# A nanobody against an ArsR family regulator

The target was an ArsR family transcriptional regulator from Sorangium cellulosum. The site considered here was largely helical, with adjoining loops and a little strand, and it mixed hydrophobic and charged side chains.

Target sequence: MLNHMVQCSSARLDASFAALSDATRRGVLEQLGRADASITDLAERFHMTLTGMKKHVGVLERAGLVTTEKVGRVRTCKLGPRGLDEETAWIERYRQLWAARFDELDKVIEELKRKENVDGRK

Starting nanobody (VHH) sequence: QVQLVESGGGSVQAGGSLRLSCAASGNIDSIHYMGWFRQGPGKEREGVASILTRYGYTYYTDSVKGRFTISQDNAKNTIYLQMNSLKPEDTAMYFCAGARFFLFGEIGERYFVYWGRGTQVTVSS

All structures and binding effects described here were computed, and none was measured. Residues are numbered sequentially along each chain, without an antibody numbering scheme. At each step a script mutated the best design so far, called the parent sequence.

## The CDR3 loop

The predicted binding outcome for R100S + F102M + Y111G, compared with the starting sequence, was a loss. These mutations removed a positive charge and two aromatic rings from CDR3. Neither design could be placed reliably on the target, so contacts could not explain the result.

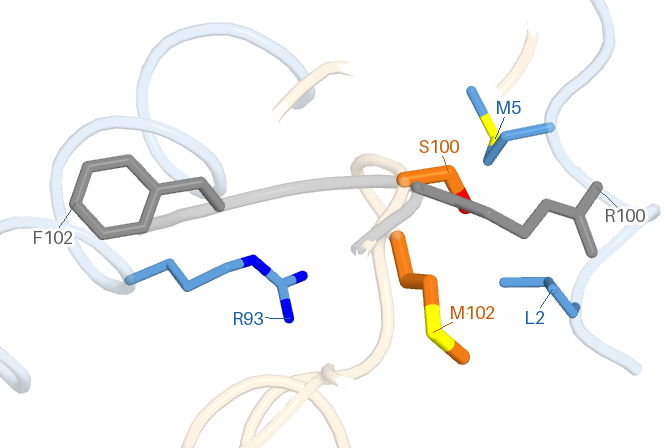
R100S and F102M near target Leu2, Met5 and Arg93, with the old binder laid onto the new pose (old side chains gray, new ones orange, target residues blue). In every panel, a dashed line is a polar contact in that particular model; the discussion ignores those that don't recur across predictions.

The verdict on F102H was improved predicted binding. The binder now had a defined pose, in which its His102 just grazed target Leu84 and Thr88. A smaller, more polar ring may have suited this spot, though such light contact explained little. The mutation was carried forward.

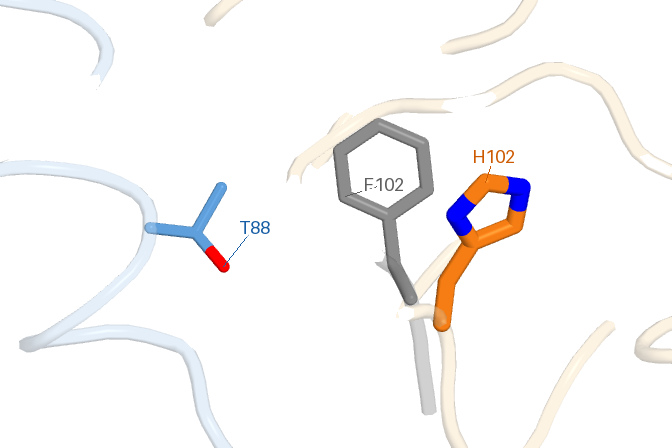
F102H beside target Thr88.

Had the binder taken on R100L, the expected result would have been a large loss of binding. Its Arg100 had rested against target Gly33, hydrogen-bonded to the backbone of Arg34 and formed a salt bridge with Asp36. Leucine could supply neither polar interaction, and the variant had no dependable pose, suggesting that this position favored a positive side chain. Arg100 stayed.

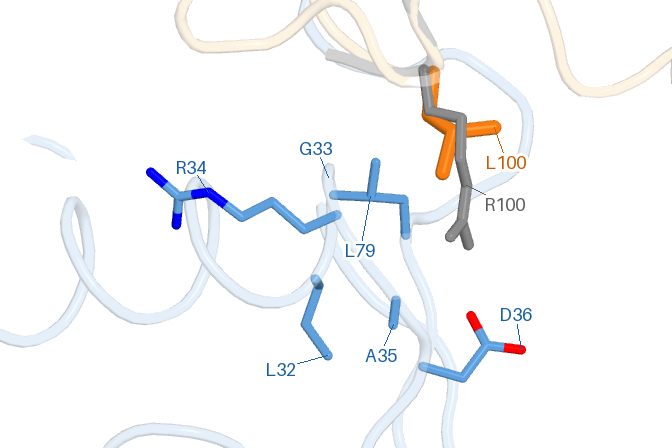
R100L laid onto the parent's pose, near target Leu32 through Asp36 and Leu79.

## CDR1 and the loop around target Pro81

The H32K variant was predicted to bind about as well as the parent sequence. In CDR1, His32 had touched target Arg82 and Asp85, with hydrogen bonds to Asp85 and the Pro81 backbone. Lysine kept only the backbone bond. Elsewhere, binder Arg54 gained a salt bridge to target Asp85, while binder Tyr57 left target Ala89. These changes may have cancelled out, and the mutation was not kept.

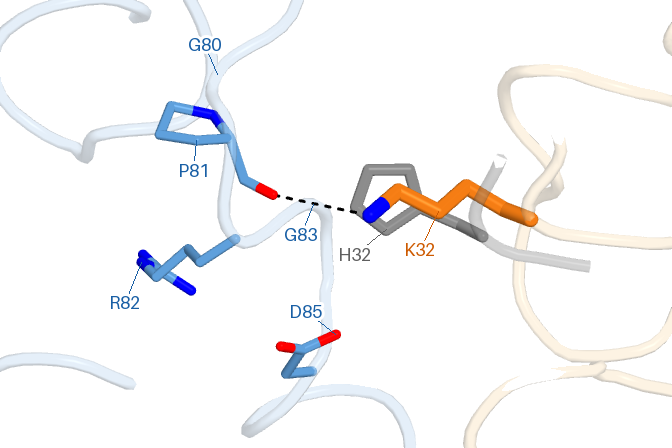
H32K beside target Gly80 through Gly83 and Asp85.

## The hydrophobic patch and its borders

What F101P did, basically, was sharply reduce predicted binding. Phe101 in CDR3 had lain against target Leu29, Glu30, Gly33, Leu79 and Leu84, whereas the variant found no reliable placement. Proline offers little reach and restricts the backbone, so it may have both uncovered the leucines and distorted the loop. It was discarded.

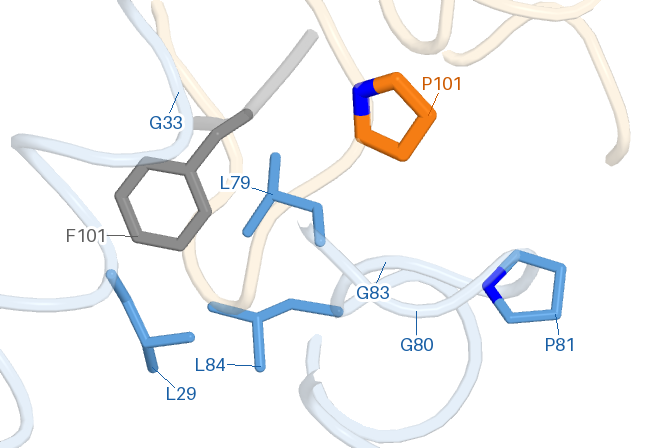
F101P laid onto the parent's pose, near target residues including Leu29, Gly33, Leu79 and Leu84.

Between L103F and the parent sequence, the predicted advantage went to the variant. Binder Leu103 had contacted target Glu30, while Phe103 met Arg26 and Leu84 instead. A flat aromatic ring can lie against both arginine and leucine, which plausibly made it a better fit. L103F joined F102H in the parent sequence.

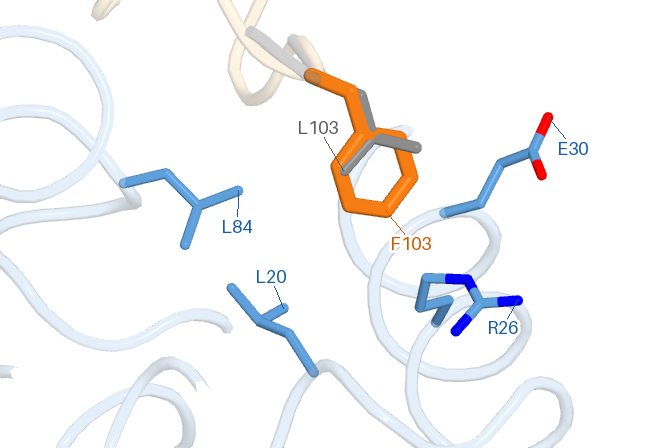
L103F among target Leu20, Arg26, Glu30 and Leu84.

The computed outcome for F103Y + F104H, relative to this new parent, was a large loss of binding. Binder Phe103 had touched target Arg26 and Leu84, and binder Phe104 had lain along the target helix at Glu87, Thr88 and Ile91. With both rings more polar, the pose became uncertain. Burying polar groups without partners may have been costly, but neither mutation could be blamed alone. Both phenylalanines stayed.

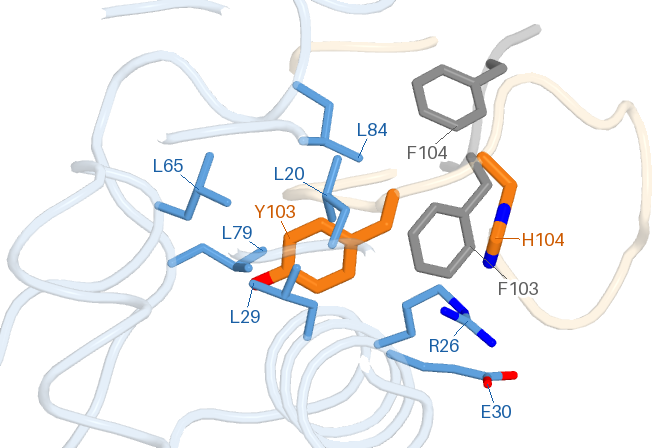
F103Y + F104H laid onto the parent's pose, near target residues including Leu20, Arg26, Leu29 and Leu84.

The verdict on F101W + F104L was greatly reduced binding in the prediction. This step enlarged the ring facing target Leu29, Glu30, Leu79 and Leu84, and removed the ring facing target Glu87, Thr88 and Ile91. No convincing pose remained. Crowding at the first position, poorer filling at the second, or both could have been responsible, and the pair was dropped.

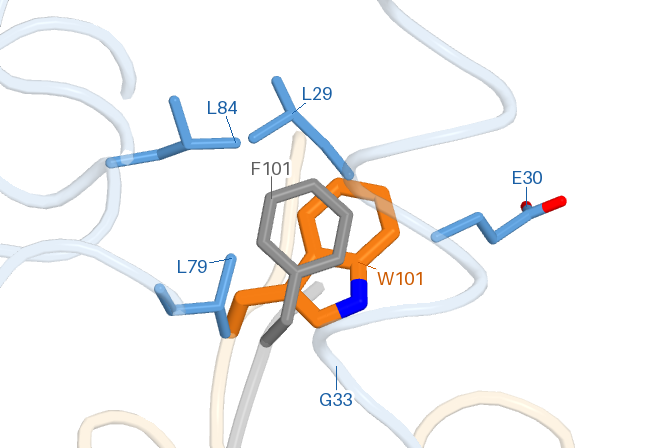
F101W with target Leu29, Glu30, Gly33, Leu79 and Leu84.

Adopting L52W + R54L + R110Q would have meant a large loss of predicted binding. In CDR2, Leu52 had sat against target Asp85 and Thr88, and binder Arg54 had brushed target Arg82 and Asp85. In CDR3, Arg110 had formed a salt bridge with target Glu30. The variant could not be positioned with confidence and was set aside. Added bulk and the removal of positive charges near acidic residues were both plausible causes.

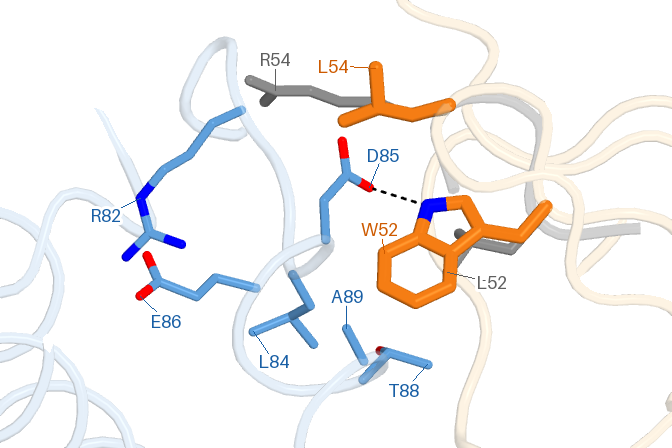
L52W and R54L near target Arg82, Leu84, Asp85, Glu86, Thr88 and Ala89.

The F101I variant was expected to bind about as well as its parent. Binder Ile101 still reached target Leu29, Leu79 and Leu84, though no longer Glu30, and binder His102 settled against target Thr88. Covering the leucines apparently did not require an aromatic ring. With no clear gain, Phe101 was retained.

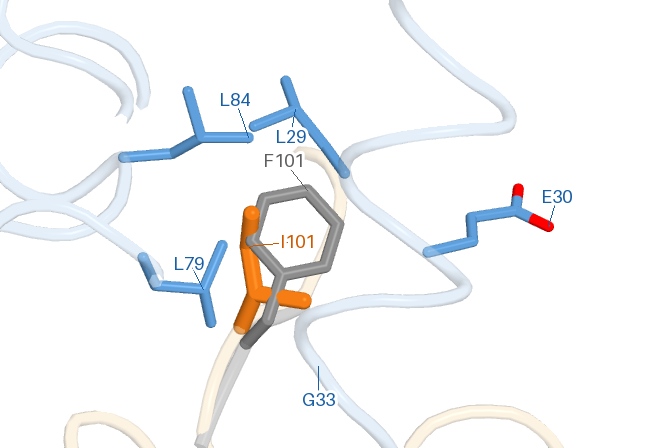
F101I facing target Leu29, Glu30, Gly33, Leu79 and Leu84.

H32R + F101L against the parent sequence was a predicted tie. Binder Arg32 kept contact with target Arg82, bonded to the Pro81 backbone and replaced histidine's hydrogen bond to Asp85 with a salt bridge. Binder Leu101 covered the same target leucines as isoleucine had, likewise losing Glu30. Each mutation may have been neutral, or their effects may have offset one another. Neither was kept.

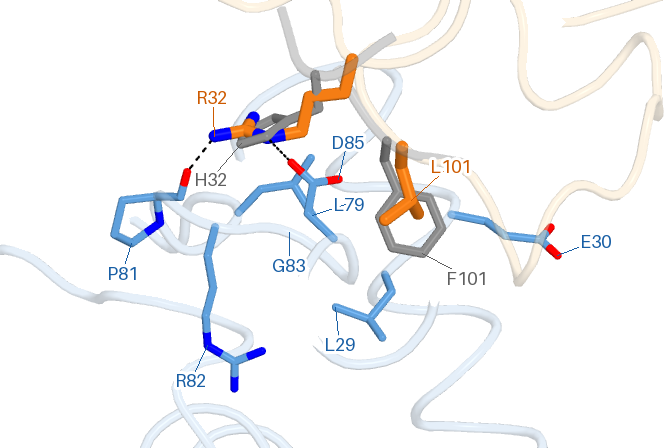
F101L and H32R near target residues including Leu29, Leu79, Pro81, Arg82 and Asp85.

## The rim around target Asp36 and Asp85

For R100K + F112Y, the modelled binding outcome against the parent sequence was a gain. Binder Lys100 lay against target Gly33 without arginine's salt bridge to Asp36, so that bridge seemed dispensable, at least with the positive charge preserved. Binder position 112, also in CDR3, made no lasting target contact with either ring, while binder Phe103 gained contact with target Leu20. The contacts did not clearly explain the gain or assign it to either mutation. Both were carried forward.

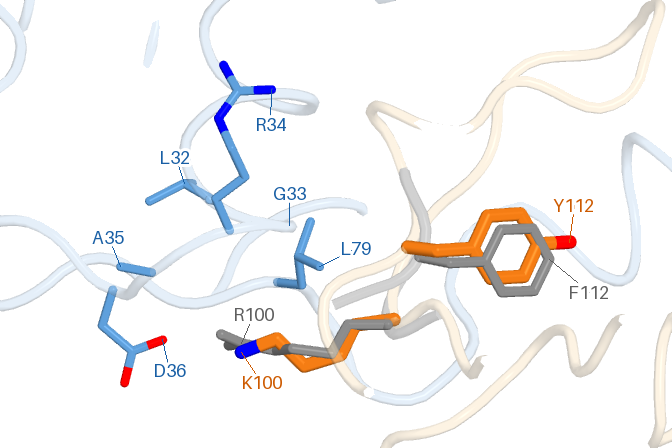
R100K + F112Y, shown with target Leu32 through Asp36 and Leu79.

The verdict on H32K + Y33A + K100R was improved predicted binding. Binder Lys32 kept the bond to the target's Pro81 backbone and traded histidine's other contacts for a salt bridge with Asp85. Next to it in CDR1, Tyr33 had only skimmed target Thr88, and alanine made no persistent contact. The restored binder Arg100 touched target Gly33, bonded to the Leu32 backbone and regained the Asp36 salt bridge.

Other contacts shifted too. Binder Tyr55 came against target Glu86 and hydrogen-bonded to it, binder Phe103 exchanged target Leu20 and Glu30 for Leu29, and binder Phe101 also left Glu30. H32K alone had been neutral in an earlier parent, so the benefit may have come from the other mutations or from the combination. All three entered the parent sequence.

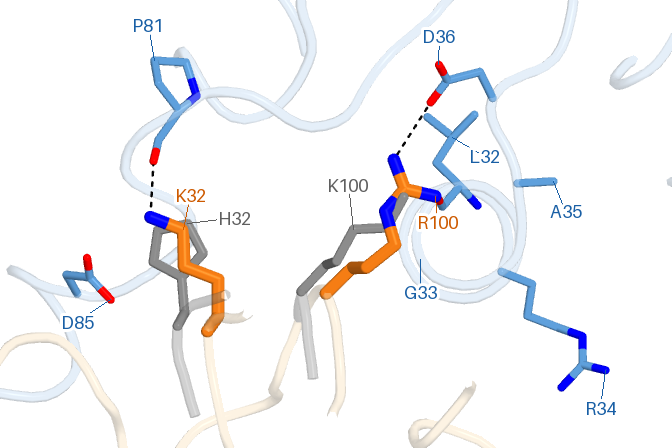
K100R and H32K with target Leu32 through Asp36, Pro81 and Asp85.

What L52Y did was cut predicted binding steeply. In CDR2, Leu52 had touched target Thr88, and tyrosine kept that contact while adding packing and a hydrogen bond at Asp85. Binder Arg54 also gained a salt bridge with target Asp85, and binder Phe103 reached target Leu84, but binder Tyr55 lost its hold on target Glu86. The larger ring may have pushed CDR2 out of a better arrangement, at a cost the new contacts did not repay. Leu52 stayed.

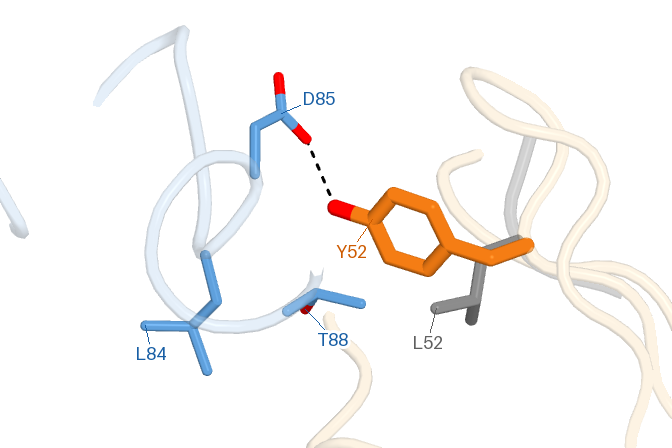
L52Y beside target Leu84, Asp85 and Thr88.

Between K32R + F101L + V113A and the parent sequence, the predicted advantage went to the parent by a wide margin. Binder Arg32 preserved the bonds to target Pro81 and Asp85, and binder Leu101 still covered the target leucines. In CDR3, Val113 had rested on target Arg34, whereas alanine scarcely reached Gly33 and Arg34.

Elsewhere, binder Leu52 and Tyr55 lost target Thr88 and Glu86, respectively. Binder Arg54 gained a salt bridge to target Asp85, and binder Tyr57 and Phe103 picked up target Gln96 and Leu84. Because Arg32 and Leu101 had been tolerated together in the binder before, V113A was the natural suspect, but it was never tried alone and the parent had since changed. The variant was dropped.

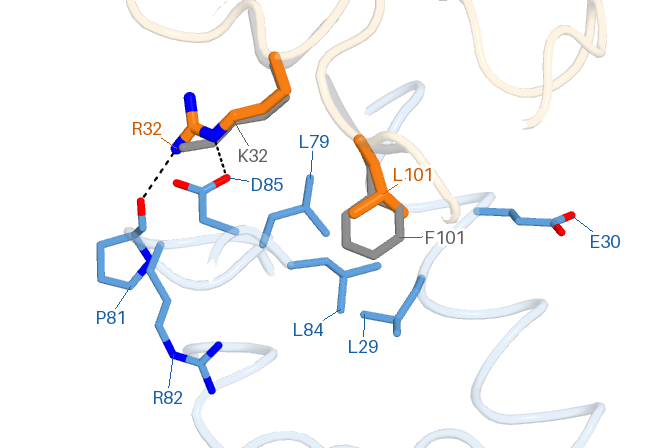
F101L and K32R near target residues including Leu29, Leu79, Pro81, Leu84 and Asp85.

## The whole interface

The best design carried H32K + Y33A + F102H + L103F + F112Y, with binder position 100 back at its original arginine. It was predicted to bind far better than the starting sequence, and its interface was modelled with confidence.

Final sequence: QVQLVESGGGSVQAGGSLRLSCAASGNIDSIKAMGWFRQGPGKEREGVASILTRYGYTYYTDSVKGRFTISQDNAKNTIYLQMNSLKPEDTAMYFCAGARFHFFGEIGERYYVYWGRGTQVTVSS

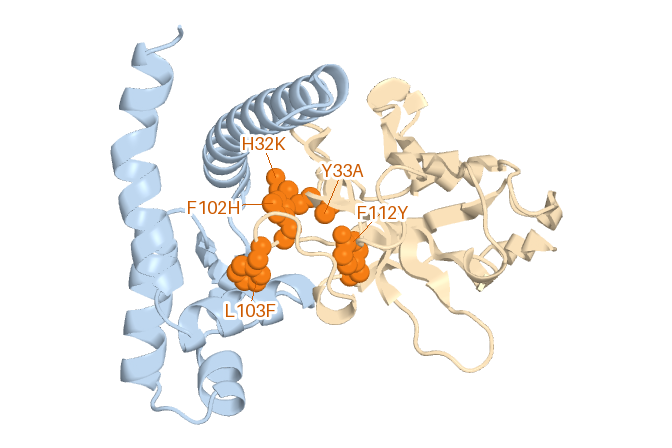
The final complex, with the target pale blue, the binder pale orange and side chains that differ from the start as orange spheres.

The predictions favored a hydrophobic CDR3 core. Binder position 101 covered target Leu29, Leu79 and Leu84, with isoleucine serving about as well as phenylalanine. Histidine was preferred to phenylalanine at binder position 102, beside target Thr88, and phenylalanine to leucine at 103, against target Arg26 and Leu29. Binder Phe104 spanned target Phe17, Leu20, Leu84, Glu87, Thr88 and Ile91.

Around that core, the favored design paired positive side chains with target acids: binder Lys32 with Asp85, binder Arg100 with Asp36 and binder Arg110 with Glu30. The CDR2 residues Tyr55, Tyr57 and Tyr59 lined the target helix from Asp85 to Glu92, although no step tested replacements for them.

The predictions argued most directly against leucine at binder position 100, proline at 101 and a bulky tyrosine in place of Leu52. With less certainty, since the mutations came in groups, they also discouraged tryptophan at 52 or 101, more polar rings at 103 and 104, leucine at 104, removing the charges at 54 and 110, and shortening binder Val113.